# Designing a minibinder against ribonuclease HII

The target is ribonuclease HII from an unclassified Candidatus Omnitrophota organism.

Target sequence: MSGKKSQNSSRDRFSYERKAVESGYRMVAGIDEAGRGPLAGPVVASAVIIRDTGFTERIDDSKRLTERMRERAFIDILERCDVGIGTASVEDIDRMNIYNATLLAMKKAVTELRKGAEYLLIDGRMNIPVPQPRTYLVGGEDLSISIACASIIAKVFRDRLMMEEDHKYPRYGFRKHKGYGTREHMEAIRAYGLCPIHRKTFGPFGSLCKAMKNKKNTDTGHGSRDAGHGKRSEGHGL

Starting binder sequence: DEDEEEEDDDDDDDALFRALKSALREARRDGRSGDPPEAFHAAYQLLHHTHGLSPEEALQRFARILNRVADERRRRR

Backbone model:
């Protein structure tokens, strides 16, 4: 007799939180980040402890929400959850690489929780250098409501930061592509060079030209992602 | 004897808290019904541009202020 479970049961995103509570932890935090992939701007991480489950907005993977829905959910989350937010700057990324910069942002997010976390639910396999016990959840935004909350917080804050950078550097299109390697972004870089928030150790910029030139394949197939739509020939040193 | 580089975040938070409440009031006067995304945008701009906070500081202060408002509502008893 299989249970014809309600939608809530087939999408029970509280199960990992309940397991942690049943193991004796009261303060369970979901952890996620935004901005590992872009060519510009910081990485932002968020840690979220749910204090009130009575959300009035849709809480889902941030990629499934419109910008307006994310912003409404963002406020709802801040009113019902303890939230810690951490960033790692472009300078941090250039100094320690994107992986370690993401860990730094996540550590800051965890330590910014005013009431502290006792257990962590972490999107992916990011081994944050903090003492709390943890569960790693690949695709955690679909599995944990706390991680879904964290994804929304990180995304909304990072998007706002990139809109501010668009005011400072209006020629690159940051308000739309948020620093990702779109065709528009790559064309702007070719036309105007790098600006101060470009991740200089990342991708096709400057110091990597020699290695990338030696690795330029003889195949003209572009089977990789269409980030930026079509590749301009390498050969621009920036 | 250690140097105290005590930061009195409460005083800064009070100033930003008043600024946030003023921004929300102004948005309502303009007939926007105080839609939360609009208020968030206005408050973030104020923190970053007027108070000169770095992006990280502005994000942290905004979250802290909202949590403080929520805590105060819960402690109305």
């Amino acid at each position: 007799m299989s249970g014809k479970k309600s939608q809530n049961s087939s999408r029970d995103r509280f199960s990992y939180e309940r397991k942690a509570v049943e193991s004796g932890y009261r303060m369970v935090a979901g952890i996620d980040e935004a901005g590992r992939g872009p060519l510009a701007g910081p990485v932002v991480a968020s840690a979220v402890i749910i204090r009130d489950t009575g959300f009035t907005e849709r809480i889902d993977d941030s990629k499934r929400l419109t910008e307006r829905m994310r912003e409404r959910a963002f406020i709802d989350i801040l009113e019902r959850c303890d939230v810690g937010i951490g960033t790692a700057s472009v300078e941090d990324i250039d100094r320690m690489n994107i992986y370690n910069a993401t860990l730094l942002a996540m550590k800051k997010a965890v330590t910014e929780l005013r009431k502290g976390a006792e257990y962590l639910l972490i999107d992916g396999r990011m081994n944050i250098p903090v003492p709390q016990p943890r569960t790693y959840l690949v695709g955690g935004e679909d599995l944990s409501i706390s991680i879904a909350c964290a994804s929304i917080i990180a995304k909304v804050f990072r998007d706002r930061l990139m809109m501010e950078e668009d005011h400072k550097y209006p020629r690159y299109g940051f308000r739309k592509h948020k620093g990702y390697g779109t065709r528009e972004h790559m064309e702007a870089i070719r036309a105007y060079g790098l600006c101060p928030i470009h991740r200089k150790t990342f991708g096709p910029f400057g110091s990597l030209c020699k290695a990338m030139k030696n690795k330029k394949n003889t195949d003209t197939g572009h089977g990789s992602r269409d980030a930026g739509h079509g590749k301009r020939s390498e050969g621009h040193g920036l | 004897d250690e140097d105290e580089e005590e930061e009195d975040d409460d005083d800064d938070d009070d100033a930003l808290f008043r600024a946030l409440k003023s921004a929300l009031r102004e948005a309502r006067r303009d007939g926007r019904s105080g839609d939360p995304p609009e208020a968030f945008h206005a408050a973030y701009q104020l923190l970053h541009h007027t108070h000169g906070l770095s992006p990280e500081e502005a994000l942290q202060r905004f979250a802290r202020i909202l949590n403080r408002v929520a805590d105060e509502r819960r402690r109305r008893r």

All structures and binding outcomes here come from computation, and none was measured in an experiment.

Design 1. The mutation D3L replaced an aspartate in the loop at the binder's N-terminus, where it had no lasting contact with the target. The ranking was essentially unchanged, and the starting design remained the running best. Leu3 also stayed out of contact. A salt bridge appeared elsewhere, between binder Asp71 and target Lys115, without any evident benefit. Position 3 probably lay too far from the interface for its chemistry to matter.

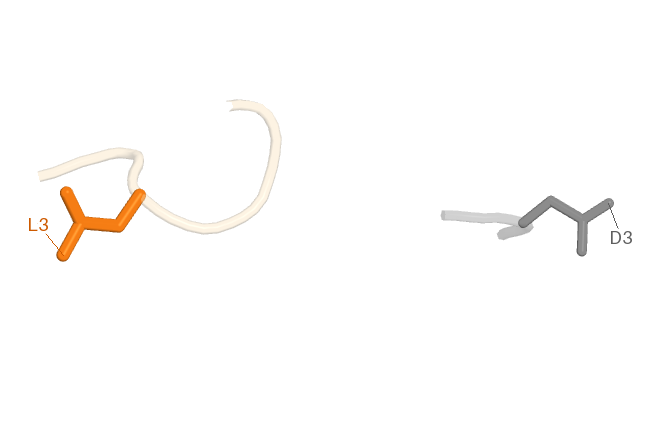
The D3L site, with the old side chain in gray and the new one in orange; target residues, blue in these close-ups, are too distant to appear here. These views use one predicted model apiece and draw its polar contacts as dashes; the description keeps to bonds found in a majority of the models.

Design 2. Q45L, P55R and R73E were made together. In binder helix 2, Gln45 had hydrogen-bonded to target Glu164. In helix 3, Pro55 had grazed target Leu161, and Arg73 had formed a salt bridge with target Glu79. This design ranked lower and was dropped. It could not be placed reliably on the target, so its contacts were unknown. Leucine cannot make a side-chain hydrogen bond, and a glutamate at 73 would be expected to repel target Glu79, but no single mutation could be blamed.

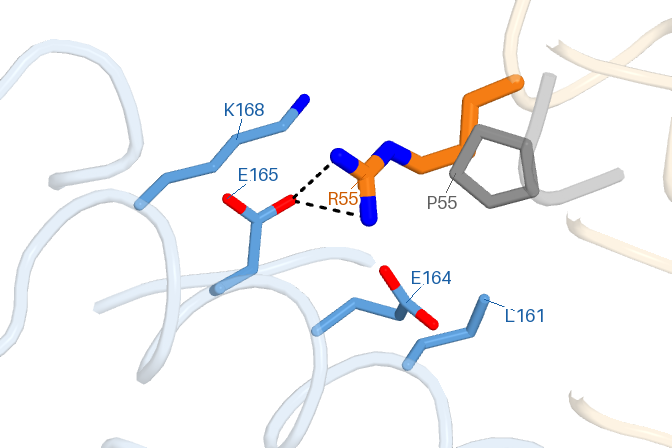
P55R beside target Leu161, Glu164, Glu165 and Lys168.

Design 3. This design combined D35E and F40I in helix 2 with A63F in helix 3. Asp35 had paired with target Arg68 and Arg72, Phe40 had rested against target Phe74, Val156 and Arg160, and Ala63 had lightly touched target Ile85. The result was a predicted loss, with no trustworthy binding position. Glutamate preserved the charge at 35, so lost aromatic surface at 40 or crowding at 63 seemed likelier causes, though neither was isolated here.

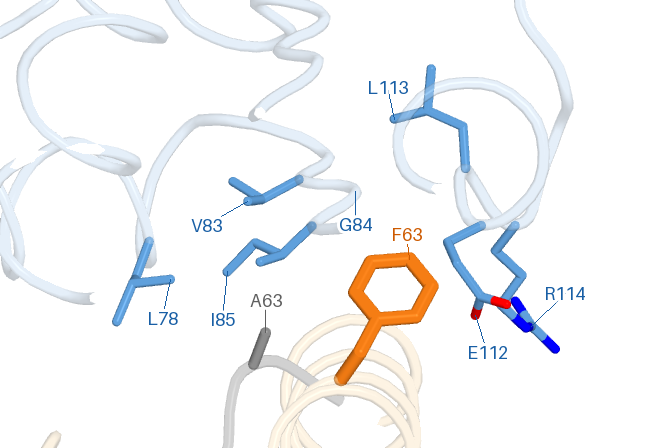
A63F among target Leu78, Val83, Ile85 and Glu112.

Design 4. A63Y alone put a tyrosine in place of the small helix 3 alanine that brushed target Ile85. It was predicted to weaken binding, and the position of the binder became uncertain. Both aromatic residues tried at 63 had now appeared in lower-ranking designs. A reasonable inference was that this site needed a small side chain to let the helix lie close to the target.

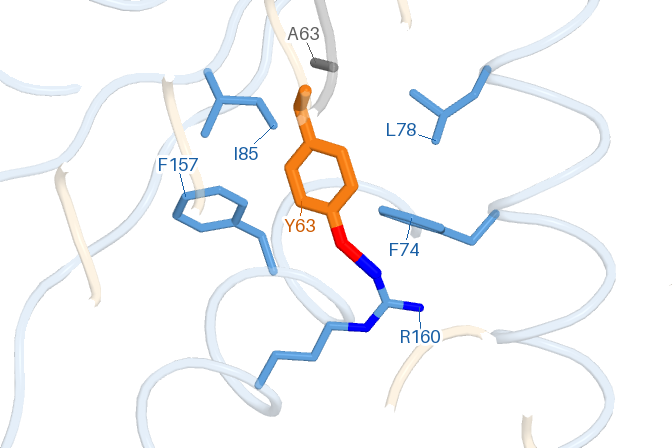
A63Y with target Phe74, Leu78, Ile85 and Phe157.

Design 5. L59G removed a helix 3 side chain that had nestled against target Phe157 and Leu161. The variant was a poorer predicted binder and had no well-defined placement. Glycine offers no side chain to cover a hydrophobic patch, and its flexibility also tends to destabilize helices. Either effect could have accounted for the result.

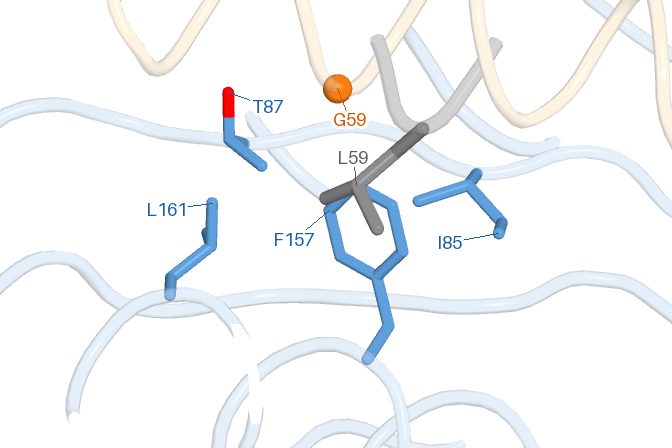
L59G facing target Ile85, Thr87, Phe157 and Leu161.

Design 6. The mutations were P37H in helix 2, and E56Q and N67L in helix 3. Pro37 had lain against target Glu71. Glu56 had contacted and hydrogen-bonded to target Thr87 while forming a salt bridge with target Lys108. Asn67 had only skimmed target Leu78, Cys81 and Val83. The modelled interface deteriorated, leaving no dependable picture of the complex. Neutralizing Glu56 would have removed its salt bridge, but the other mutations may also have contributed.

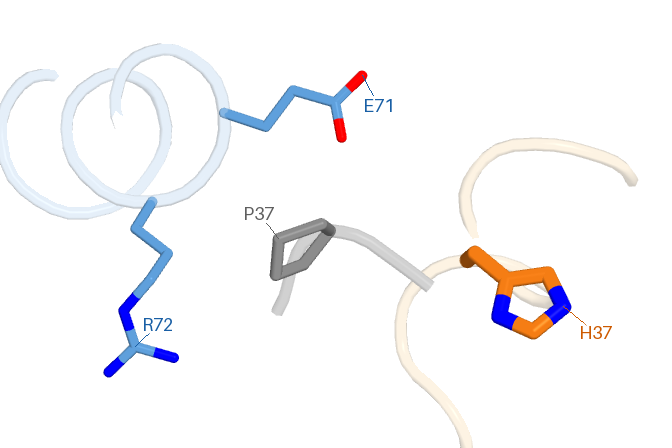
P37H near target Glu71 and Arg72, with the variant overlaid on the earlier pose.

Design 7. D35S and Q45I in helix 2 were combined with L66K in helix 3. The original residues had supplied, respectively, salt bridges to target Arg68 and Arg72, a hydrogen bond to target Glu164, and hydrophobic contact with target Leu78. The combination ranked lower, and how it would sit on the target was unclear. Each mutation took away the chemistry suited to its old partner, and Lys66 would have brought a charge to a nonpolar surface. Their effects could not be separated.

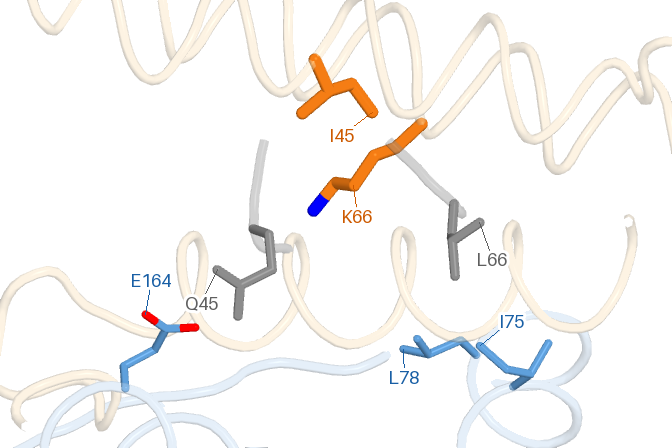
L66K and Q45I with target Ile75, Leu78 and Glu164, with the variant overlaid on the earlier pose.

Design 8. E56K reversed the charge of the helix 3 glutamate that had engaged target Thr87 and Lys108. Binding was predicted to weaken, and no convincing arrangement emerged. Lysine would have replaced attraction to target Lys108 with repulsion. Together with the neutral glutamine in design 6, this suggested that the site preferred an acidic residue.

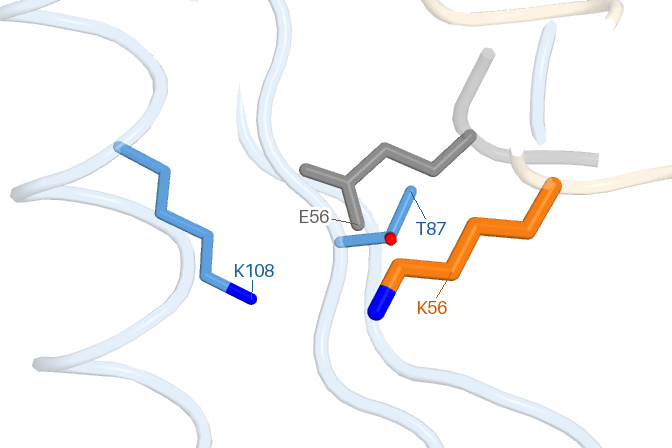
E56K next to target Thr87 and Lys108.

Design 9. A70L enlarged a helix 3 residue that had made only marginal contact with target Glu79. A predicted loss followed, with the binder's placement left in doubt. As at position 63, the extra bulk may not have fitted. A lightly touching alanine does not necessarily mark an empty pocket, since it may instead mark where two surfaces approach closely.

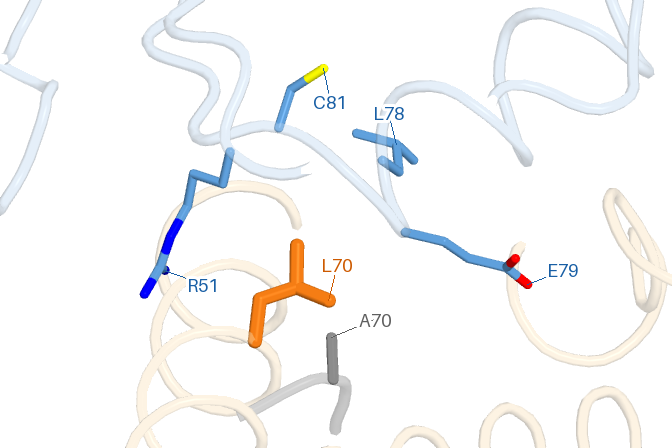
A70L with target Arg51, Leu78, Glu79 and Cys81.

Design 10. R64E reversed the charge of a helix 3 arginine that had just reached target Glu112. This design ranked lower and gave no reliable model of the complex, so the starting design was still the running best. Repulsion between the new glutamate and target Glu112 was a plausible cause, because charges can act even where direct contact is slight.

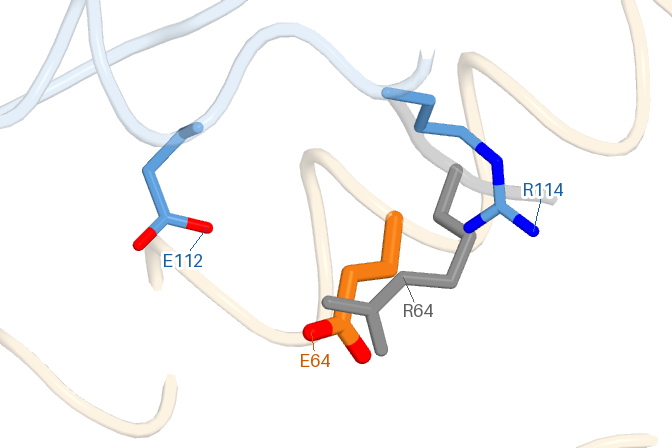
R64E near target Glu112 and Arg114.

Design 11. P36M replaced a helix 2 proline that had rested against target Ile75. The predicted binding was about the same, and the mutation was not kept. Met36 leaned on target Phe74 instead of Ile75. The flexible, nonpolar side chain apparently traded one hydrophobic contact for another of similar value.

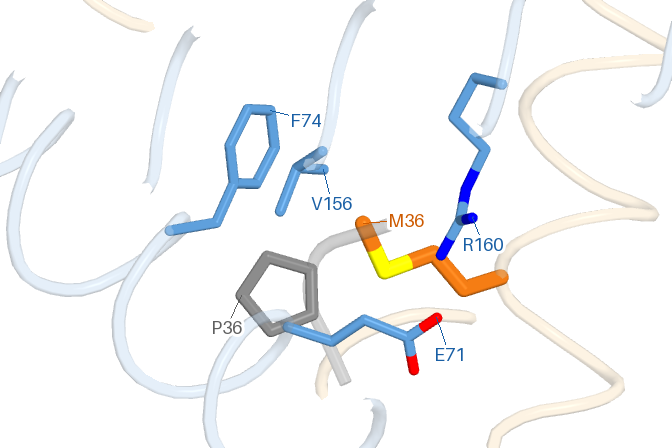
P36M with target Glu71, Phe74, Val156 and Arg160.

Design 12. P36D put an aspartate at the same position, where proline had met target Ile75. This was a poorer predicted binder, and it could not be positioned with confidence. Since proline and methionine were both tolerated, the likely problem was the cost of placing a charged, well-hydrated group against a hydrophobic surface.

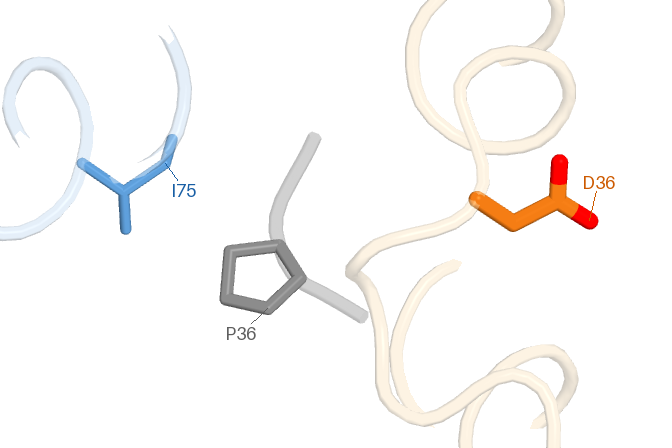
P36D beside target Ile75, with the variant overlaid on the earlier pose.

Design 13. P55K, L59V and Q60K all fell in helix 3. Pro55 had grazed target Leu161, Leu59 had covered target Phe157 and Leu161, and Gln60 had hydrogen-bonded to the backbone of target Ile85. The modelled interface deteriorated, and the new contacts could not be established. Valine has less reach than leucine, which echoed the shortening in design 5. Losing the glutamine's hydrogen bond or adding positive charge could equally have mattered.

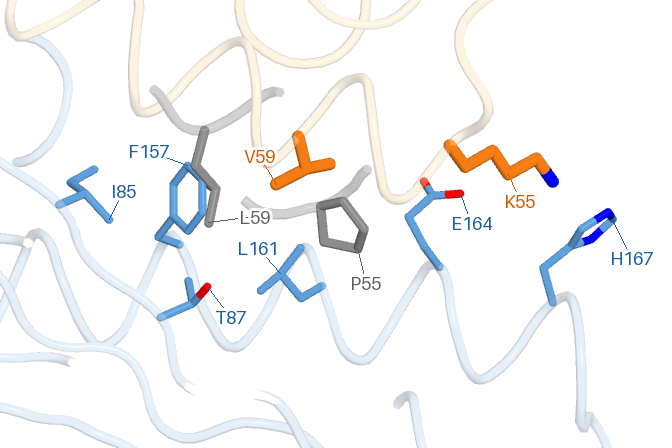
L59V and P55K with target Ile85, Phe157, Leu161 and Glu164.

Design 14. P36F introduced an aromatic ring in place of the helix 2 proline next to target Ile75. The predicted gain was large, and this design became the running best. Phe36 lay against both Phe74 and Ile75 of the target, whereas proline and methionine had each reached only one or the other. Its broad, rigid ring probably covered this hydrophobic patch more fully, consistent with the poor showing of aspartate. The surrounding contacts shifted too. Binder His41 came to rest against target Glu164, Pro37 left target Glu71, and Glu56 lost its hydrogen bond to target Thr87.

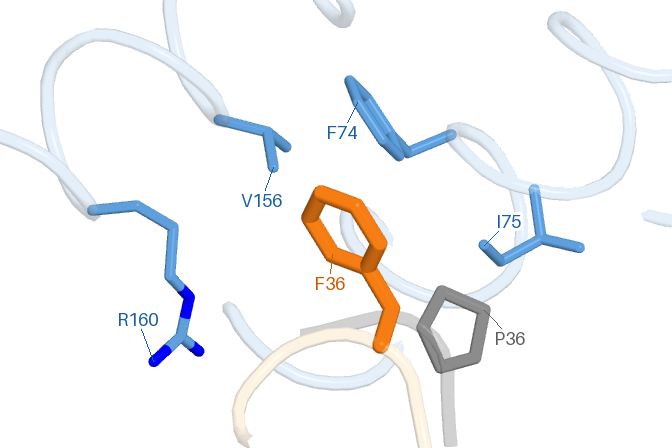
P36F with target Phe74, Ile75, Val156 and Arg160.

Design 15. P37R in helix 2 and R68E and D71E in helix 3 were added to the running best. In that design, binder Pro37 touched target Arg160, and binder Arg68 had no steady partner. Binder Asp71 formed a salt bridge with target Arg114 but sat near the like-charged target Asp82. The new design ranked higher, and all three mutations were carried forward. Arg37 formed a salt bridge with target Glu71 and lay along target Arg160 despite their shared charge. Binder Glu68 made no lasting contact, while binder Glu71 stayed near target Asp82 without the bridge to Arg114. Elsewhere, binder Leu24, Phe36 and Leu59 gained contacts with target Glu79, Leu78 and Leu161, respectively. The Arg37 salt bridge was a plausible contributor, but no mutation was tested alone.

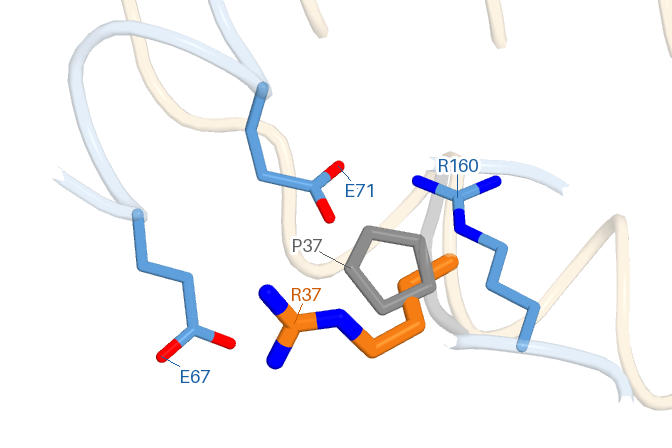
P37R with target Glu67, Glu71 and Arg160.

Design 16. A27Y enlarged a helix 1 alanine that sat against target Ile75. The design ranked about level with the running best and was not retained. Tyr27 kept the Ile75 contact, lay against target Arg72, and hydrogen-bonded to target Glu57 and the backbone of Arg72. Binder Arg28 also ceased to sit near the like-charged target Arg80. These contacts looked favorable and did not explain the lack of a predicted gain.

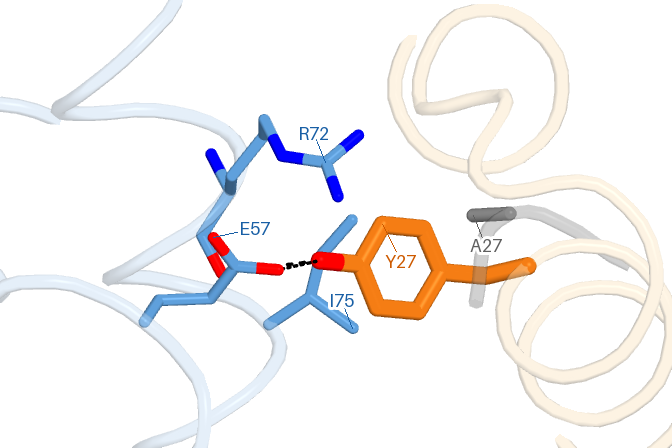
A27Y with target Glu57, Arg72 and Ile75.

Design 17. N67I replaced a helix 3 asparagine that, in the running best, touched target Asp82 and hydrogen-bonded to the backbone of target Val83. The mutation was predicted to strengthen binding and was kept. Ile67 gave up the hydrogen bond and settled against Val83, so hydrophobic contact may have been worth more here. Leucine at 67 had appeared in the lower-ranking design 6, but its companion mutations prevented a fair comparison. Binder Ser33 gained a hydrogen bond to target Glu71, and Phe40 shifted from target Phe157 to Leu161 and Glu164. Binder Leu24 and Phe36 lost their contacts with target Glu79 and Leu78, respectively.

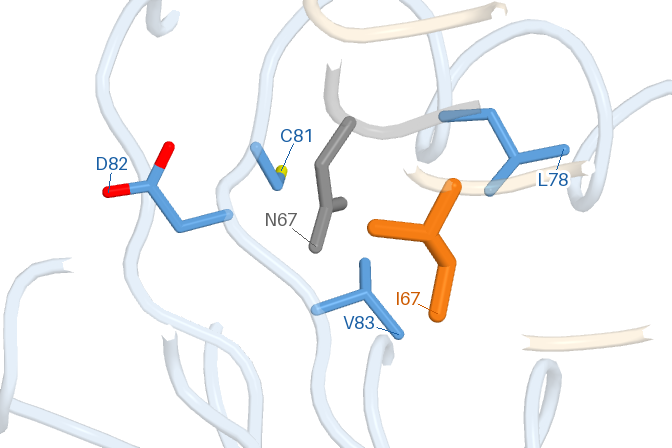
N67I with target Leu78, Cys81, Asp82 and Val83.

Design 17 was the best overall, carrying P36F, P37R, N67I, R68E and D71E. It ranked far higher than the starting design, and its interface was predicted with confidence.

Final binder sequence: DEDEEEEDDDDDDDALFRALKSALREARRDGRSGDFREAFHAAYQLLHHTHGLSPEEALQRFARILIEVAEERRRRR

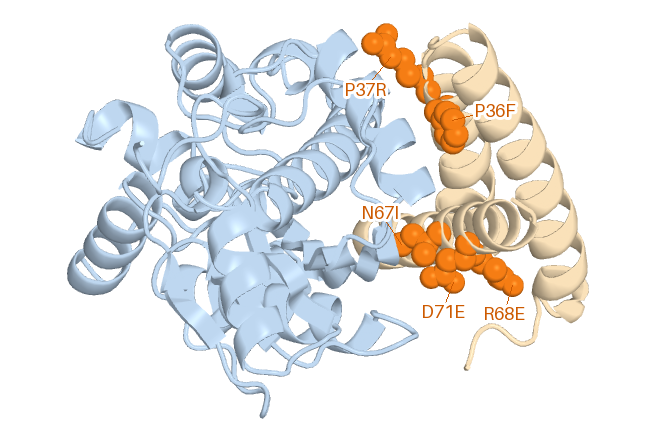
The final complex, with the target in pale blue, the binder in pale orange and the mutated side chains as orange spheres.

The predictions favor a binder that covers the target's hydrophobic surface around Phe74, Ile75, Leu78, Val83, Ile85, Phe157 and Leu161. The clearest preference is for phenylalanine at binder position 36, which in the final model contacts target Ile75, followed by isoleucine at 67 against target Val83. Binder Phe40, Tyr44, Leu59, Phe62 and Leu66 supply further nonpolar surface, while small alanines at 63 and 70 appear to let helix 3 approach closely.

Around this core, the models favor basic residues facing the target's acidic ones: binder Arg37 with target Glu67 and Glu71, Arg64 with Glu112, Arg74 with Asp82, and Arg28, Arg73 and Arg77 with Glu79. Binder His41 and Gln60 provide hydrogen bonds to target Glu164 and the Ile85 backbone, though most of these polar residues were never changed individually. Glutamate is the favored residue among those tried at 56. The predictions argue against aspartate at 36, glycine at 59, bulky side chains at 63 or 70, and charge reversal at 56 or 64.